The target is the TipAS antibiotic-recognition domain-containing protein from Streptococcus hyointestinalis.

Target sequence: MLSYTKEEVLAFQKEAKEKWGDTEAYQDFAKRTQEELPSAVDDLRLLFASFGRMQDLPADTEEVQAQVKALKDYISEHFYECTDDILKGLGELYVTDQRFTDFIDQSGGRGTANYVNKAIAIYVK

Starting nanobody, numbered sequentially: EVQLVESGGGLVQAGGSLRLSCAASGSDLGRSNNRWYRQAPGKQRELVASILSTGVPLYVDSVKGRFTISRDNAENTLYLQMNSLKPEDTAVYYCWDGPPYRGGEEYWGQGTQVTVSS

Folding the sequences together gives this model.
Amino acid sequence: MLSYTKEEVLAFQKEAKEKWGDTEAYQDFAKRTQEELPSAVDDLRLLFASFGRMQDLPADTEEVQAQVKALKDYISEHFYECTDDILKGLGELYVTDQRFTDFIDQSGGRGTANYVNKAIAIYVK
Amino acid sequence: EVQLVESGGGLVQAGGSLRLSCAASGSDLGRSNNRWYRQAPGKQRELVASILSTGVPLYVDSVKGRFTISRDNAENTLYLQMNSLKPEDTAVYYCWDGPPYRGGEEYWGQGTQVTVSS
């Protein structure tokens, strides 16, 4: 199972900067490398499931904010350099694009995408 | 040469515990993402738990609260502590080592059998 080459990650980071954190670019990349990406998508599902389990906590708690950092670091390691500005845009995208809202809410339950956006907004303030 | 060697499997009664180990050589687990997968007879291999390169543990819902994934960087060993075992946990368990960037290779262990009797 393959992940991203160093050169592909670098090219993806440049594209992400130009389009600033477009999660659609992540989905297009995932479609191109479907055999390699199922395991990366699995980790993302588990990350969003963890947010879903924490929805009863205030989003500014240390546990939730640490999970936002874990998400940010995961995206940076596997897809493209995820700056705070890009992460903010991703959080907004999660609640404005139904494809991503559906993926996230299927992973963590109803309301998870909105909760993640709130937690990201606190993290990047 | 990367090698992953699982151990700690066996036969256990429902409600019991087992601790699986995966000793790595030729790879630094502390710089990788690591996972446990399992495969029951006649079923596809499925993810059980993941520990990210940052140390963050992640679990599927069916094992959350019962299983704990951990990594000892000094011993270069991945662990899975399995508590409150159920017959449904019966499977061959495999460890997995995957650097987080493309061009890094994935490695699989040979598997260790866990059998939970009722």

All structures and binding outcomes here are computed, and none has been checked by experiment.

What does Leu58Val/Tyr101Lys do to the starting nanobody's binding?

Prediction: It weakens binding. Leu58, in the binder's CDR2, rests against target Leu46 and Leu47, while Tyr101 in CDR3 only grazes target Glu77. The mutant cannot be placed reliably on the target. Valine may be too short to reach the leucine pair, but the two mutations are not tested separately. The starting design remains the reference.

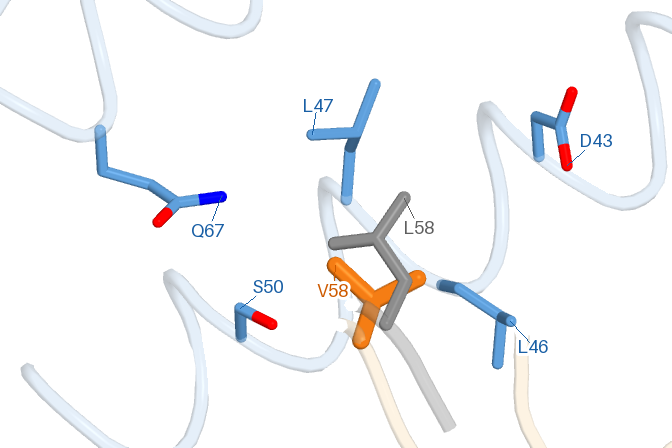
Leu58Val near target Leu46 and Leu47, with the old side chain in gray, the new one in orange and target residues in blue. Throughout, dashed lines are the polar contacts of just the one model drawn; the text goes by what most predictions agree on, which may be fewer bonds.

Does Leu52His/Glu106Arg strengthen, weaken or preserve binding?

Prediction: Weakens it greatly, by this estimate. Binder Leu52 lies against target Tyr74, whereas binder Glu106 has no lasting contact. No dependable binding mode emerges for the mutant. A polar histidine may suit the aromatic neighbor less well than leucine, though the charge reversal at 106 could also contribute.

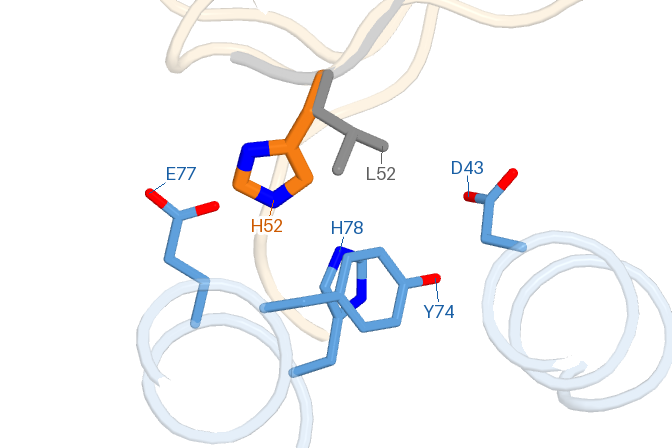
Leu52His laid onto the reference pose, near target Asp43, Tyr74, Glu77 and His78.

Is Ser50Gln likely to improve, impair or maintain binding?

Prediction: Likely impairs it severely. The binder's Ser50 hydrogen-bonds to target Asp43. Glutamine can donate hydrogen bonds too, yet this design has no convincing docked structure. The longer side chain probably does not fit where a small hydroxyl already reaches its partner.

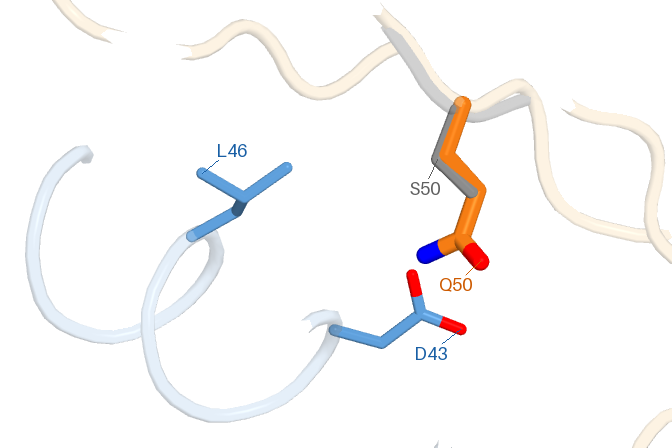
Ser50Gln laid onto the reference pose, beside target Asp43 and Leu46.

What happens to binding with Arg35Gly?

Prediction: It becomes much weaker. Arg35 in CDR1 forms a salt bridge with target Asp43 and hydrogen-bonds to both the side chain and backbone of target Ser39. Glycine has no side chain to do any of this, which plausibly explains why the nanobody's position becomes uncertain.

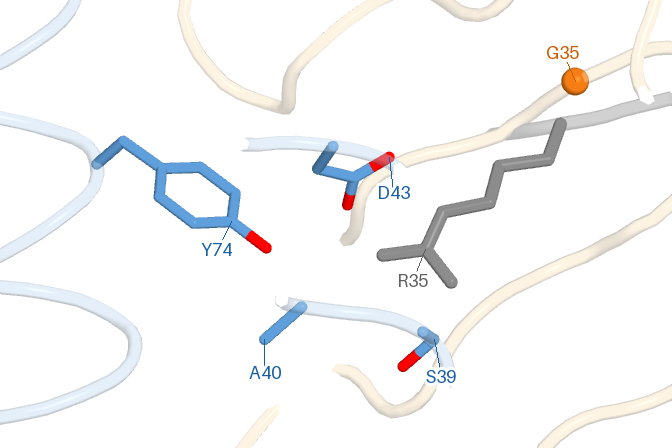
Arg35Gly with target Ser39, Ala40, Asp43 and Tyr74.

Would Arg35Leu strengthen, weaken or preserve binding?

Prediction: Weakens it sharply, by this estimate. Leucine supplies bulk but has neither a charge for target Asp43 nor a side-chain donor for target Ser39, and the complex is again poorly defined. Hydrophobic filling does not appear to replace arginine's polar contacts.

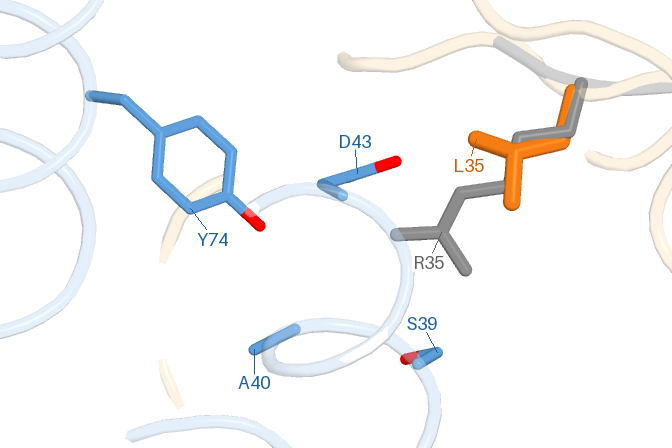
Arg35Leu laid onto the reference pose, near target Ser39 and Asp43.

Should we expect Asn33His to improve, impair or maintain binding?

Prediction: Likely impairs it. In the reference, Asn33 of CDR1 hydrogen-bonds to target His78. The mutant has no trustworthy placement from which to read new contacts. Histidine is still polar, so the difficulty may lie in its larger, stiffer ring.

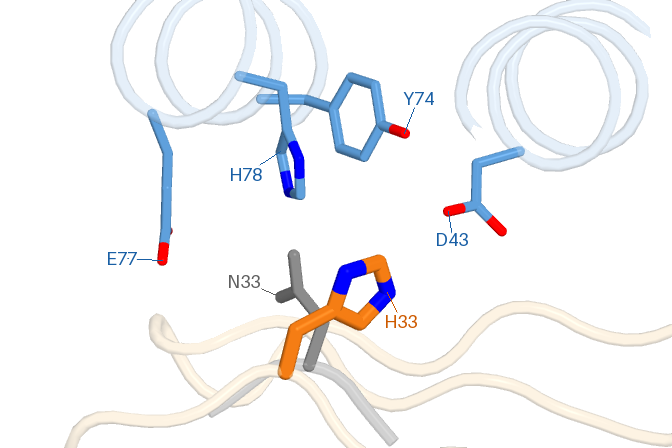
Asn33His among target Asp43, Tyr74, Glu77 and His78.

What does Thr54Arg/Glu106Leu do to binding?

Prediction: It strengthens binding. Thr54 in CDR2 only brushes target Asp73 and Glu77, while arginine lies against both and forms salt bridges with them, despite the nearby positive charge of target Lys69. Binder position 106 has no stable contact before or after. Elsewhere, binder Asn33 gains a hydrogen bond to target Asp43, and binder Pro100 loses its packing against target Glu77 and its backbone hydrogen bond to target His78.

The salt bridges are a plausible source of the gain, although this design does not separate the two mutations. Both carry forward into the new reference.

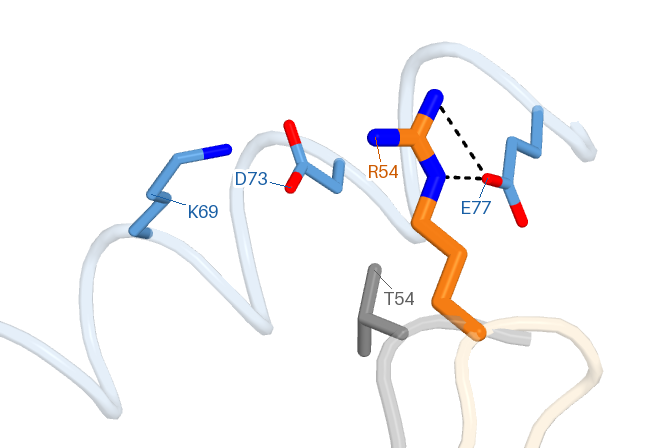
Thr54Arg beside target Lys69, Asp73 and Glu77.

Does Arg54Leu strengthen, weaken or preserve the binding of this reference?

Prediction: Weakens it, by this estimate. Leucine cannot form the salt bridges to target Asp73 and Glu77, and the mutant does not settle into a clear pose. Since only binder position 54 changes, this supports the idea that the acidic patch favors a long, positive side chain.

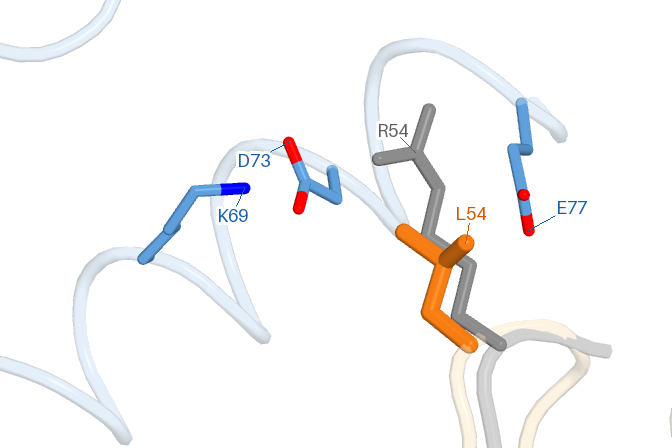
Arg54Leu with target Lys69, Asp73 and Glu77.

Is Arg35His likely to improve, impair or maintain binding?

Prediction: Likely impairs it severely. In the current reference, binder Arg35 pairs with both Asp42 and Asp43 of the target, while touching target Ser39 and hydrogen-bonding to its backbone. With histidine, the docking is unreliable. Shorter and mostly neutral, it seems to lack the same reach and charge that glycine and leucine lack.

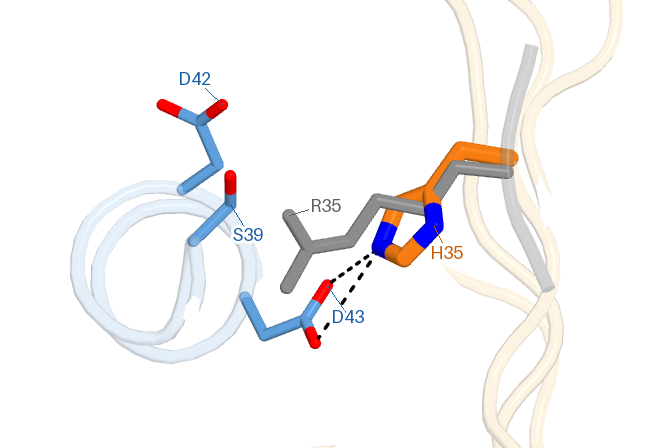
Arg35His near target Ser39, Asp42 and Asp43.

How does Asn33Ser affect binding?

Prediction: It strengthens binding considerably. Serine keeps the hydrogen bond that asparagine makes to target Asp43, and binder Pro99 comes to rest against target Ser39. These modest contact changes do not fully explain so large a gain. Taken with the histidine result, it suggests that position 33 favors a small polar residue, perhaps because it lets the surfaces fit more closely. This design becomes the reference.

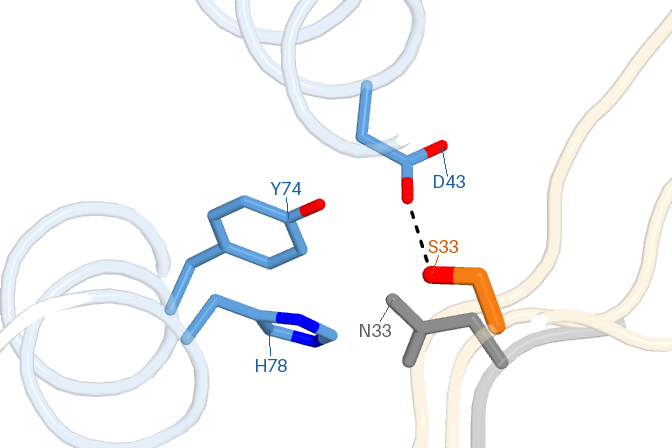
Asn33Ser with target Asp43, Tyr74 and His78.

Would Arg102Asn strengthen, weaken or preserve binding?

Prediction: Roughly preserves it, by this estimate. Arg102 in CDR3 skims target Lys31, Arg32 and Glu36, and asparagine still skims the last two. The contact between binder Pro99 and target Ser39 disappears at little apparent cost. Neither it nor the arginine seems essential here, and the reference stays unchanged, keeping Arg102.

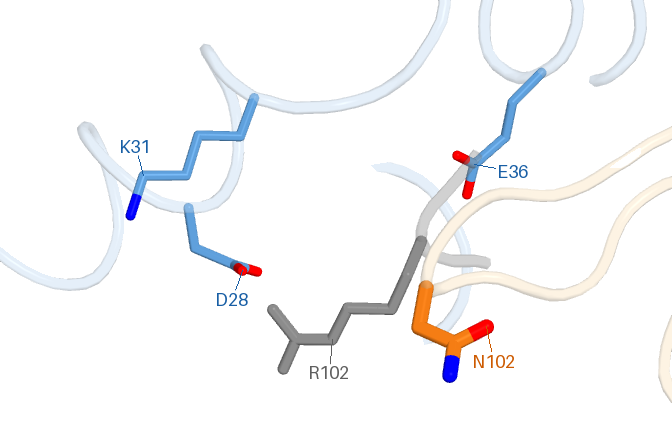
Arg102Asn near target Asp28, Lys31 and Glu36.

Should Arg54Asp/Tyr101Phe improve, impair or maintain binding?

Prediction: Likely impairs it greatly. Aspartate puts a negative charge where binder Arg54 pairs with target Asp73 and Glu77. Phenylalanine removes the hydroxyl from binder Tyr101, which in this reference leans on target Arg32. The resulting complex is too uncertain to interpret. Repulsion at the acidic patch would fit the other results at 54, but a cost from Phe101 cannot be excluded.

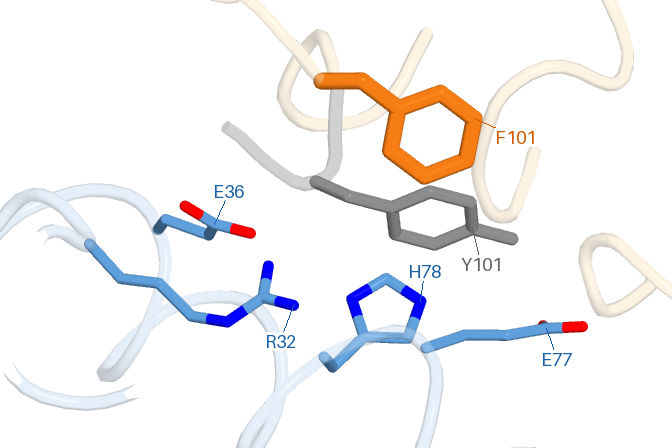
Tyr101Phe laid onto the reference pose, with target Arg32, Glu36, Glu77 and His78.

What does Leu58Pro do to binding?

Prediction: It weakens binding substantially. Proline loses leucine's contact with target Leu46 and Leu47, and the nanobody shifts. Three other contacts go as well: binder Leu47 with target Leu46, binder Ser50 with target Asp43, and binder Leu52 with target Tyr74.

In the new pose, binder Asp61 meets target Leu46, and binder Arg102 touches target His78 and makes a backbone-to-backbone hydrogen bond with target Glu77, apparently without compensating. Besides removing hydrophobic contact, proline may distort the strand leading out of CDR2, since it restricts the backbone and has no amide hydrogen.

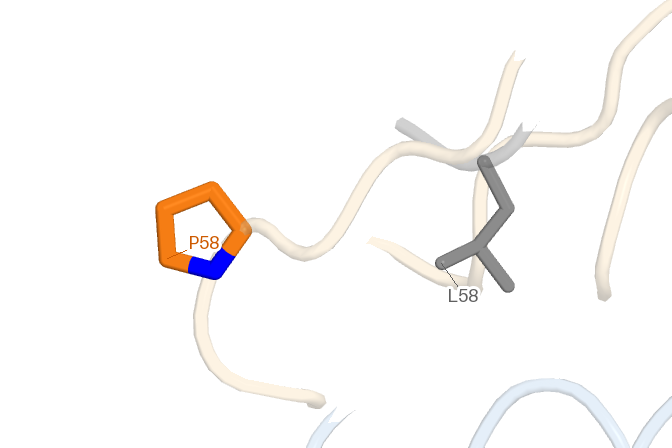
Leu58Pro with the old binder laid onto the new pose and no target residue close enough to draw.

Does Ser32Arg/Gly103Ser strengthen, weaken or preserve binding?

Prediction: Weakens it markedly, by this estimate. Binder Ser32 lightly touches target His78, while its arginine replacement finds no steady partner. Binder Gly103 grazes target Glu36, and serine adds only a faint contact with target Arg32. Nearby, binder Ser33 loses its hydrogen bond to target Asp43, and binder Pro99 leaves target Ser39. The harm may therefore come indirectly through loop shape, and either mutation could be responsible.

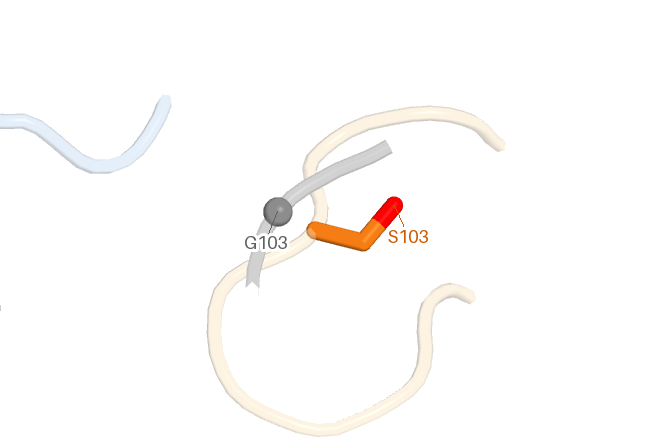
Gly103Ser with the old binder laid onto the new pose and no target residue near enough to show.

Is Leu106Glu likely to improve, impair or maintain binding?

Prediction: Likely improves it. This restores the binder's original glutamate, which just reaches target Ser39, whereas leucine has no persistent contact. Binder Arg102 now packs against target Arg32, while binder Pro99 parts from target Ser39. The contacts offer no clear explanation, though an effect on CDR3's shape is possible. The result also suggests that the earlier double mutant owes its gain to Arg54. Glu106 is kept.

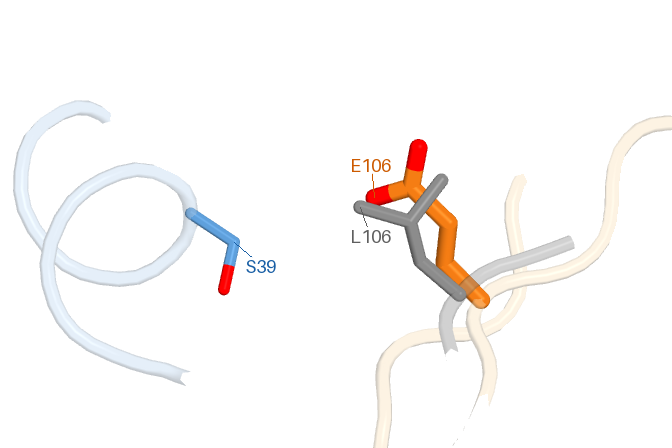
Leu106Glu beside target Ser39.

This last design is the best overall. It differs from the start only by Asn33Ser/Thr54Arg, has a confidently modelled interface and is predicted to bind far better.

Final sequence: EVQLVESGGGLVQAGGSLRLSCAASGSDLGRSSNRWYRQAPGKQRELVASILSRGVPLYVDSVKGRFTISRDNAENTLYLQMNSLKPEDTAVYYCWDGPPYRGGEEYWGQGTQVTVSS

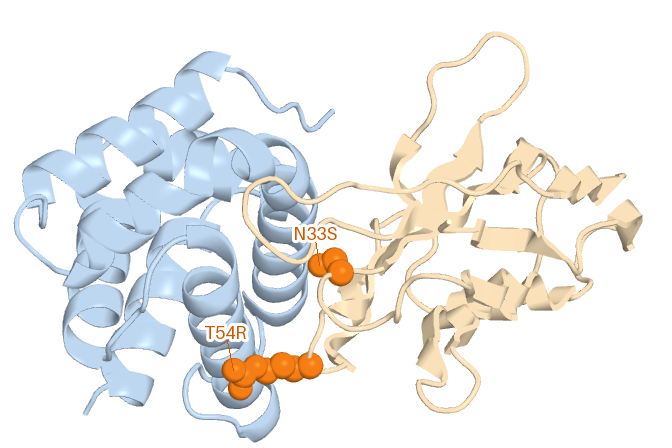
The whole final complex, with the target in pale blue, the binder in pale orange and the side chains changed by Asn33Ser/Thr54Arg as orange spheres.

On this helical surface, the predictions favor a polar cluster around target Asp43. Binder position 35 calls for arginine, which reaches target Asp42, Asp43 and Ser39, while binder positions 33 and 50 do best with small serines that hydrogen-bond to that same Asp43. A second arginine at binder position 54 suits the other acidic patch, pairing with target Asp73 in the final design as binder Ser53 hydrogen-bonds to target Glu77.

Beside these polar contacts, the predictions favor leucines at binder positions 52 and 58, covering target Tyr74, Leu46 and Leu47, although the evidence at 52 comes from a double mutant. The framework adds contacts that no mutation tests, including binder Tyr37 with target Asp42, binder Leu47 with target Asp42 and Leu46, and a salt bridge from binder Asp61 to target Arg53. In CDR3, position 102 tolerates asparagine, and 106 does better with glutamate than leucine.

The predictions argue against replacing the binder's Arg35, enlarging its residues 33 or 50, removing the positive charge at 54 or putting proline at 58. They also suggest care with lightly contacting loop residues such as binder Ser32 and Gly103, where mutations may disturb a neighbor's hold on the target.